# Side-chain edits in a minibinder against an archaeal nucleotidyltransferase domain protein

The target is a nucleotidyltransferase domain protein from Candidatus Methanofastidiosa: MNSKSIDLIPNKKLTKFCKDNHIKKMSLFGSALTDSFNSESDIDLLVEFEEGQTPGIFKILEMEEEISSLLEGRKVDLRTPKDISRYFRVQVIESSEVLYAQS

The starting design is a helical minibinder of 81 residues: QSAAERYVAKLKRFGVERVIRKMLSRVDAALEDPDIARLFRASGLSPDNLAFKVMLEQLRNGGKDLNEEEFAALIRRILRQ

Folding the sequences together gives this model.
Amino acid sequence: MNSKSIDLIPNKKLTKFCKDNHIKKMSLFGSALTDSFNSESDIDLLVEFEEGQTPGIFKILEMEEEISSLLEGRKVDLRTPKDISRYFRVQVIESSEVLYAQS
Amino acid sequence: QSAAERYVAKLKRFGVERVIRKMLSRVDAALEDPDIARLFRASGLSPDNLAFKVMLEQLRNGGKDLNEEEFAALIRRILRQ
């Protein structure tokens, strides 16, 4: 089942957000990749920042609010690879759907 | 306004439980996160404090929401600093 969240974020706004925030890669993971995903589901995003650019926790929370506003107020959970349990980290990264990546 | 007052304002803006849950998701990198380090210094809690580390691990490993009394106690700990 194809994810619907890609259609919800204008490509240009996503690209600008990622560039402004030094994001190297942003991927969709979690429930958005399942058959139970719907318009009320939370959005789980995996983000990789450029080297040395990982922001603190309050900036991450501000980013979640900004992305949420782009998604009509849907709740957003923004995580880095280090925020994923090391037991599941590779599996989560490999199964994620890429929304943005630097060339 | 002091640095501590600004951090308390951010905790109240985002909600203490939300901030704590985000801190728990960063356990492996906690000492390197500048917001977490400043929060520990402003609150008087140390990243090396064993009781604090045990609390964080219990929340991460348990997967359960705090009950009302546990949540209130945690808020009082953070805000009294």

The target site centres on a helix that exposes the hydrophobic Ile57, Phe58 and Leu61, followed by the acidic Glu62, Glu64 and Glu65. Beside it lie a strand bearing Asp77 and Arg79 and a polar stretch from Lys82 to Arg89. The starting binder lays its first two helices across this surface, while its Asp35 hydrogen bonds to the backbone of target Ile57 and Phe58. All structures and outcomes described here are computed, and none is measured.

## Glu32Pro

Glu32, in the binder's second helix, only grazes target Lys82. With proline there, the design ranks level with the start, which remains the running best. Pro32 makes no lasting contact, and the glutamate probably contributes little in this pose.

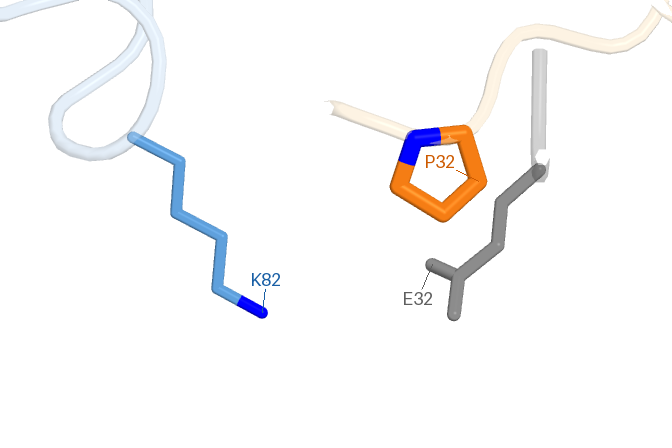
Glu32Pro near target Lys82, with the old side chain in gray, the new one in orange and the target's residues in blue. In every panel, a dashed line is a polar contact in that particular model; the description keeps to bonds found in a majority of the models.

## Phe14Val and Arg26Gly

Phe14, in the binder's first helix, rests on target Phe58, Leu61, Glu62 and Glu65, while Arg26, in its second, forms a salt bridge with target Asp83. The edited design ranks lower and is dropped. It cannot be placed reliably on the target. Both edits remove contact surface, and glycine may also loosen the helix.

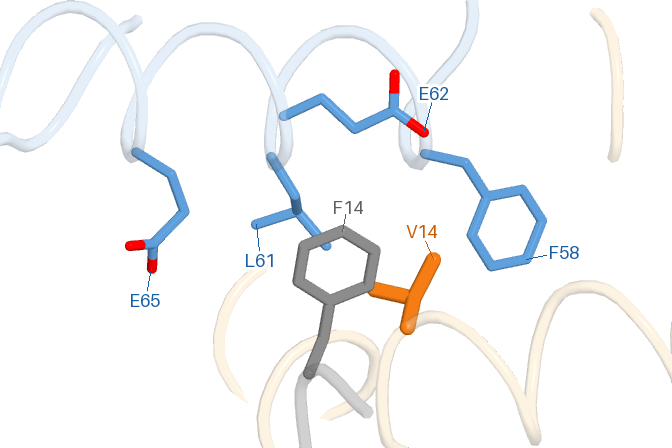
Phe14Val with target Phe58, Leu61, Glu62 and Glu65.

## Leu11Ile

Binder Leu11, in the first helix, lies just within reach of target Phe58. Its replacement by isoleucine outperforms the start in silico and gives a new running best. Ile11 packs against that ring, and binder Arg26 gains contact with target Ile57. Branching nearer the backbone seems to fit the space beside the ring better.

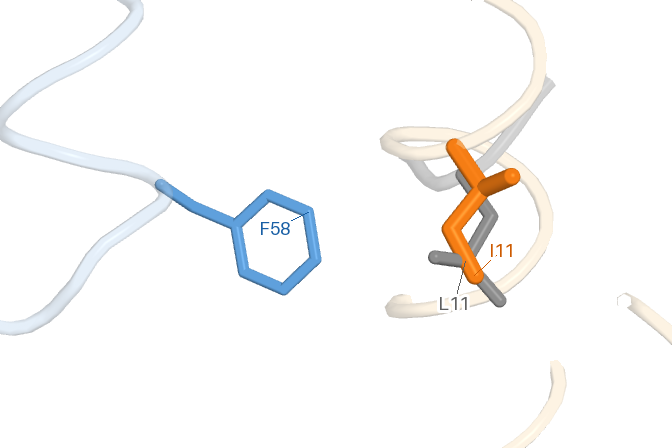
Leu11Ile beside target Phe58.

## Phe14His and Val27Trp

Binder Phe14 covers the target helix from Phe58 to Glu65, and binder Val27 brushes target Lys82 and Asp83. This pair of edits underperforms the running best in silico. No dependable pose emerges. Histidine may cover the helix less well, or tryptophan may be too bulky for its place.

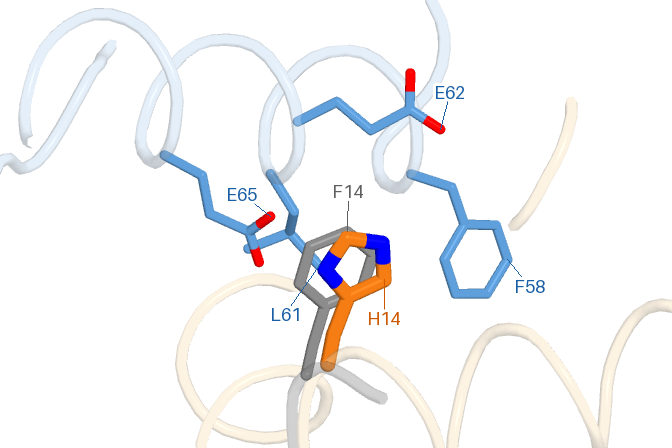
Phe14His facing target Phe58, Leu61, Glu62 and Glu65.

## Phe14Arg and Arg26Phe

These edits swap a ring and a charge. Binder Phe14 lies partly on target Glu62 and Glu65, while binder Arg26 touches target Ile57 and pairs with Asp83. The design ranks far higher, and both edits are carried forward.

The pose shifts. Arg14 forms salt bridges with target Glu62 and Glu65, which binder Arg13 gives up, and Phe26 settles on target Ile57 and Ile60. Binder Arg18 and Glu32 gain hydrogen bonds to the backbone of target Leu61 and Arg86, respectively. Each new side chain plausibly suits its surroundings, with charge against acids and a ring against hydrocarbon, but neither can be credited alone.

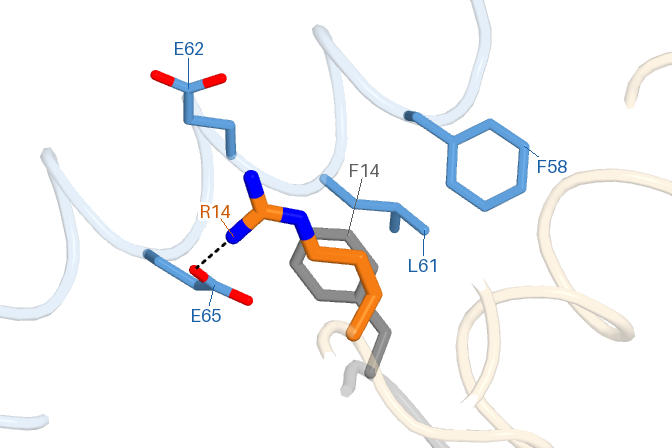
Phe14Arg among target Phe58, Leu61, Glu62 and Glu65.

## Lys10Leu and Phe26Thr

Binder Lys10, in the first helix, leans on target Phe58, and binder Phe26 covers target Ile57 and Ile60. The design with both replaced ranks far lower. Leu10 reaches target Phe58 and Leu61, but Thr26 merely skims target Asp83. Uncovering the isoleucines is a likely cost, although binder Arg14 also loses its bridge to target Glu62.

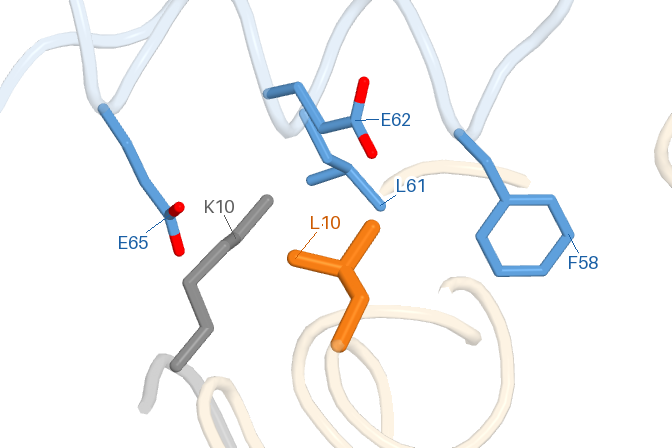
Lys10Leu with target Phe58, Leu61, Glu62 and Glu65, the old binder laid onto the new pose.

## Phe26Tyr and Asp65Trp

Binder Phe26 sits on target Ile57 and Ile60. Asp65, in a binder loop, hydrogen bonds to the backbone of target Ile57, Phe58 and Lys59, much as binder Asp35 does in the starting model. The design underperforms heavily in silico and has no reliable pose. Aspartate probably caps the exposed amides at the start of the target helix, which tryptophan cannot do, though the tyrosine may share the blame.

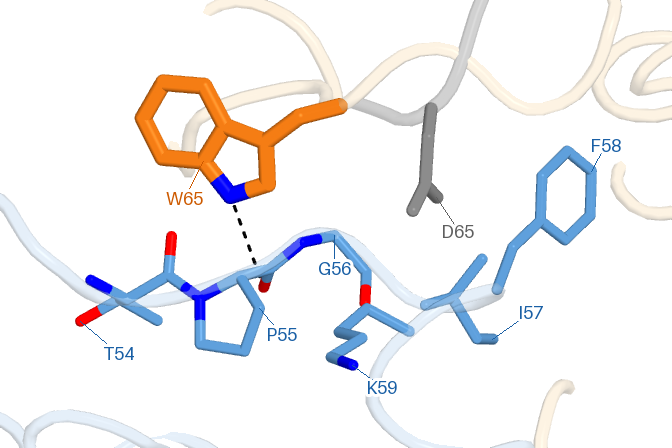
Asp65Trp beside target residues Thr54 to Lys59.

## Ser25Arg and Glu68Gln

Binder Ser25, in the second helix, hydrogen bonds to target Asp83. Binder Glu68, in the fifth, bonds to target Thr80 but lies near the like charge of Asp83. This design ranks higher and becomes the running best.

Arg25 forms a salt bridge with target Asp77 and lies against target Arg79 despite their shared charge. Gln68 only grazes target Lys82, and binder Phe26 loses contact with target Ile60. The gain may reflect the new ion pair, relief of repulsion between acids, or both.

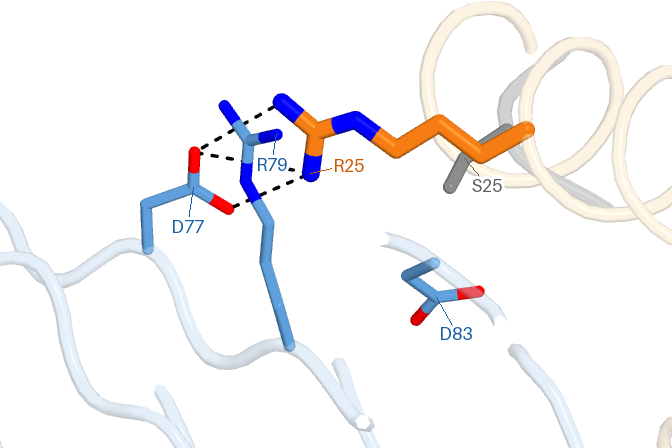
Ser25Arg with target Asp77, Arg79 and Asp83.

## Asp65Lys

Here the charge is reversed on binder Asp65, which meets the target backbone from Ile57 to Lys59. The result ranks far lower, with no trustworthy placement. This single edit isolates the position and supports the capping interpretation, since lysine's side chain cannot accept those hydrogen bonds and would face the positive end of the helix dipole.

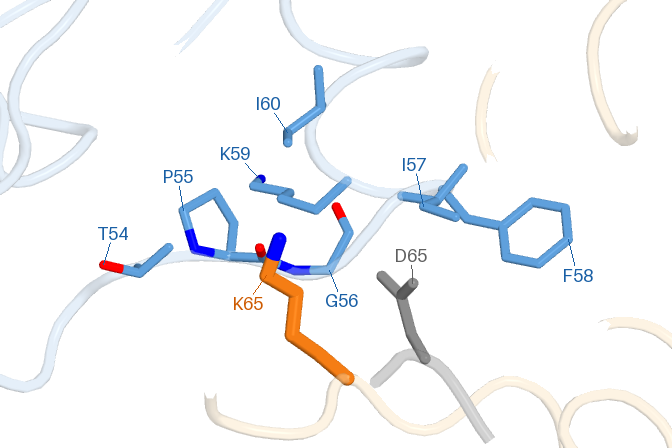
Asp65Lys near target Thr54 to Ile60, the variant laid onto the earlier design's pose.

## Lys22Tyr and Asp65Trp

Binder Lys22, in the second helix, runs across target Ile57 and Leu61 to reach Glu64, Asp77 and the backbone of Leu78. Replacing it along with the loop's Asp65 gives a design that ranks far lower. Its pose is uncertain. Losing the cap could suffice, and tyrosine also lacks the charge for the lysine's salt bridges.

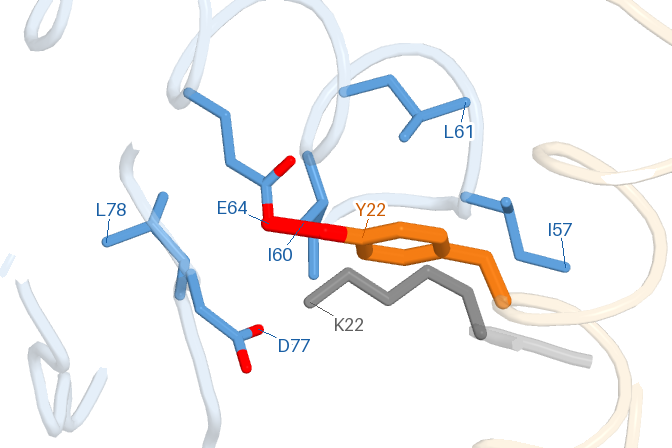
Lys22Tyr among target Ile57, Ile60, Leu61, Glu64, Asp77 and Leu78.

## Arg14Gln and Phe71Tyr

Binder Arg14 pairs with target Glu62 and Glu65, and Phe71, in the binder's fifth helix, scarcely meets target Ile57. The ranking is essentially unchanged, so the running best stands. Gln14 keeps contact with target Leu61 and hydrogen bonds to Glu65, while Tyr71 rests on target Ile57. Binder Arg13 now bridges to target Glu65, perhaps offsetting the lost charge.

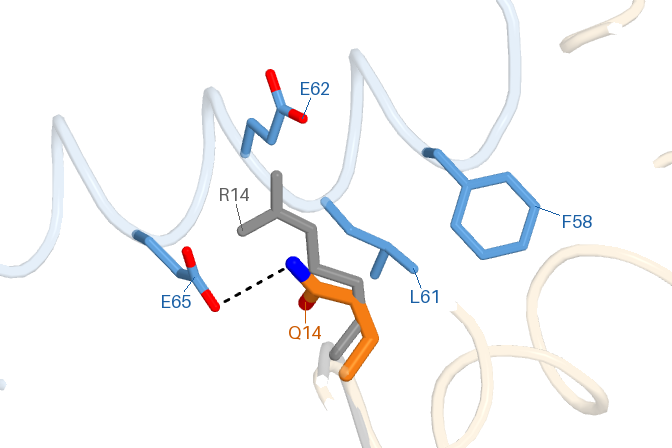
Arg14Gln with target Phe58, Leu61, Glu62 and Glu65.

## Arg14Tyr

The same arginine, lying over target Leu61 and the neighbouring glutamates, is now edited alone. The design performs on a par with the running best and is not kept. Tyr14 spreads over target Phe58, Leu61, Glu62 and Glu65, and binder Arg13 again pairs with target Glu65. A charge at position 14 thus appears dispensable.

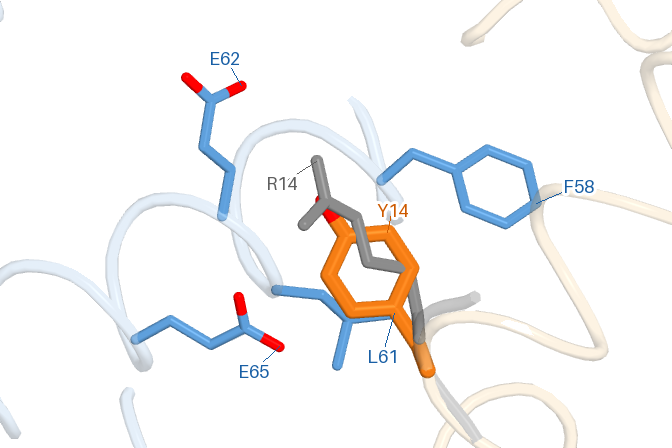
Arg14Tyr facing target Phe58, Leu61, Glu62 and Glu65.

## Ile11His and Glu32Pro

Binder Ile11 contacts target Phe58, and binder Glu32 by now bonds to the backbone of target Arg86 and pairs with Arg89. In silico, the design underperforms by a wide margin. His11 leaves the ring to bond with target Glu65, and Pro32 retains only packing against target Arg86. Proline, harmless earlier, now removes polar contacts, so either edit could be responsible.

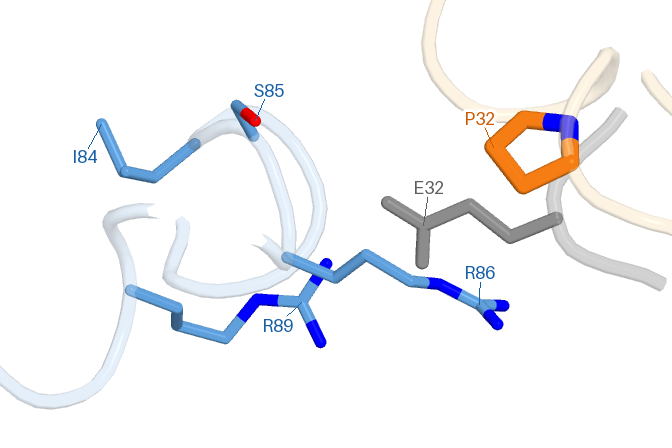
Glu32Pro with target Ile84, Ser85, Arg86 and Arg89.

## Arg25Pro and Ala29Leu

In the binder's second helix, Arg25 pairs with target Asp77 and Ala29 touches target Lys82. The edited design ranks far lower. Pro25 lies against target Asp83 with no salt bridge, Leu29 stays on target Lys82, and binder Arg14 loses target Glu62. Besides removing a charge, proline probably distorts the helix.

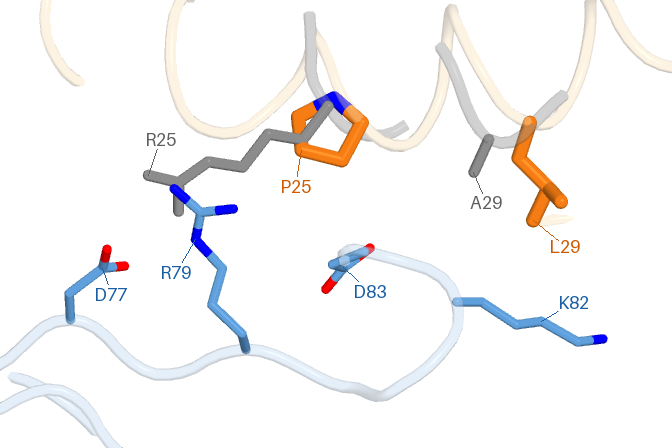
Arg25Pro and Ala29Leu with target Asp77, Arg79, Lys82 and Asp83.

## Ile11Val and Arg14Lys

Binder Ile11 rests on target Phe58, and binder Arg14 bridges target Glu62 and Glu65. These edits leave the ranking about the same and are not adopted. Val11 hardly reaches the ring, while Lys14 keeps target Leu61 and the Glu65 bridge. The thinner contacts do not explain why the ranking holds.

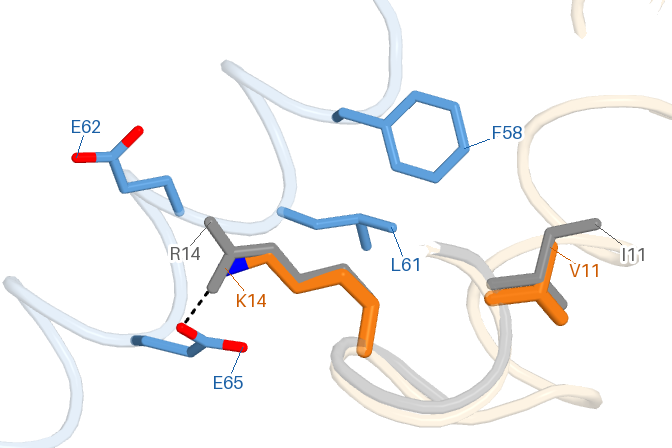
Arg14Lys and Ile11Val with target Phe58, Leu61, Glu62 and Glu65.

## Asp65Val and Leu66Gln

In the binder loop, Asp65 bonds to the start of the target helix, and Leu66 lightly touches target Gly56 and Ile57. Editing both yields a far lower rank and no credible pose. Valine, like lysine and tryptophan, has no side-chain acceptor, which again suggests a lost cap.

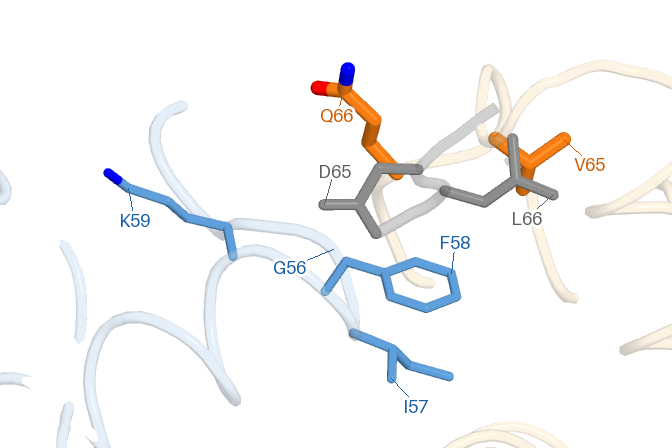
Asp65Val and Leu66Gln near target Gly56 to Lys59, the variant laid onto the earlier design's pose.

## Leu66Gln

Binder Leu66, at the fringe of target Gly56 and Ile57, is now replaced by itself. The design ranks lower. Gln66 makes the same marginal contacts, but binder Glu32 loses its hold on target Arg86. The local contacts do not explain the result; leucine may help to position the loop.

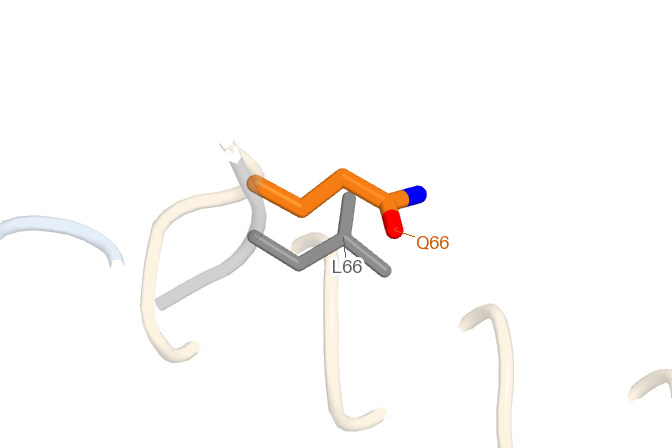
Leu66Gln, with no target residue close enough to be drawn.

## Lys10Ala and Phe26Tyr

Binder Lys10 lies along target Phe58, and binder Phe26 meets target Ile57. This combination underperforms in silico. Tyr26 keeps its predecessor's contact, whereas Ala10 leaves the ring and only brushes target Leu61. Binder Arg14 moves from target Glu62 to Glu64. The cost may come from lost packing at position 10 or from a hydroxyl in hydrophobic surroundings.

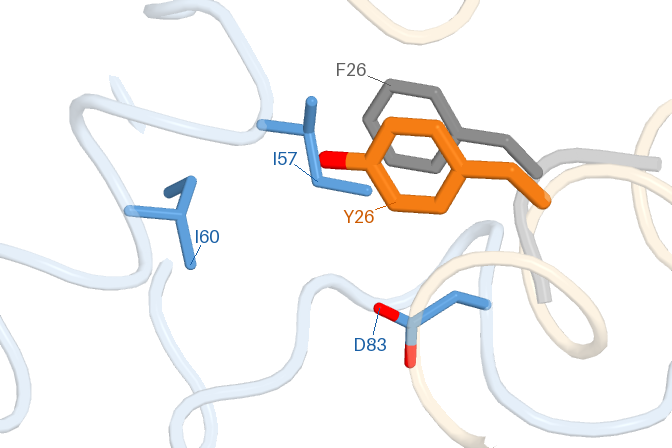
Phe26Tyr with target Ile57, Ile60 and Asp83.

## What the target wants from a binder

The best design overall carries Leu11Ile, Phe14Arg, Ser25Arg, Arg26Phe and Glu68Gln. It ranks far higher than the start, and its interface is predicted with confidence.

Its sequence is: QSAAERYVAKIKRRGVERVIRKMLRFVDAALEDPDIARLFRASGLSPDNLAFKVMLEQLRNGGKDLNQEEFAALIRRILRQ

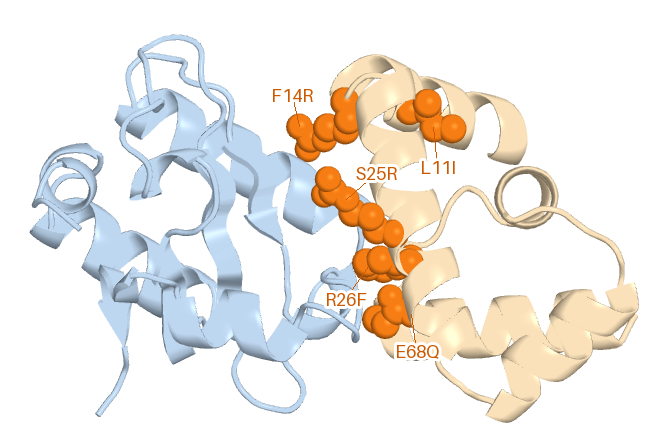
The final complex, with the target in pale blue, the binder in pale orange and the side chains that differ from the start as orange spheres.

The predictions favor a binder that covers the target's hydrophobic patch. Binder Tyr7, Lys10, Ile11 and Val19 surround target Phe58, while binder Met23 and Phe26 cover target Ile57. They also favor aspartate at binder position 65, facing the start of the target helix, with leucine beside it at 66.

Around this core, the favored design uses long basic side chains. Binder Arg18, Lys22 and Arg25 between them reach target Glu64, Glu65 and Asp77, and the acidic binder Glu32 meets target Arg89. Binder position 14 is more permissive, accepting arginine, lysine, glutamine or tyrosine, each of which touches target Leu61.

The predictions most clearly disfavor replacing binder Asp65, and they also penalize glutamine at 66. Evidence from paired edits, which is less certain, argues against small residues at binder position 26, proline at 25 and histidine at 11.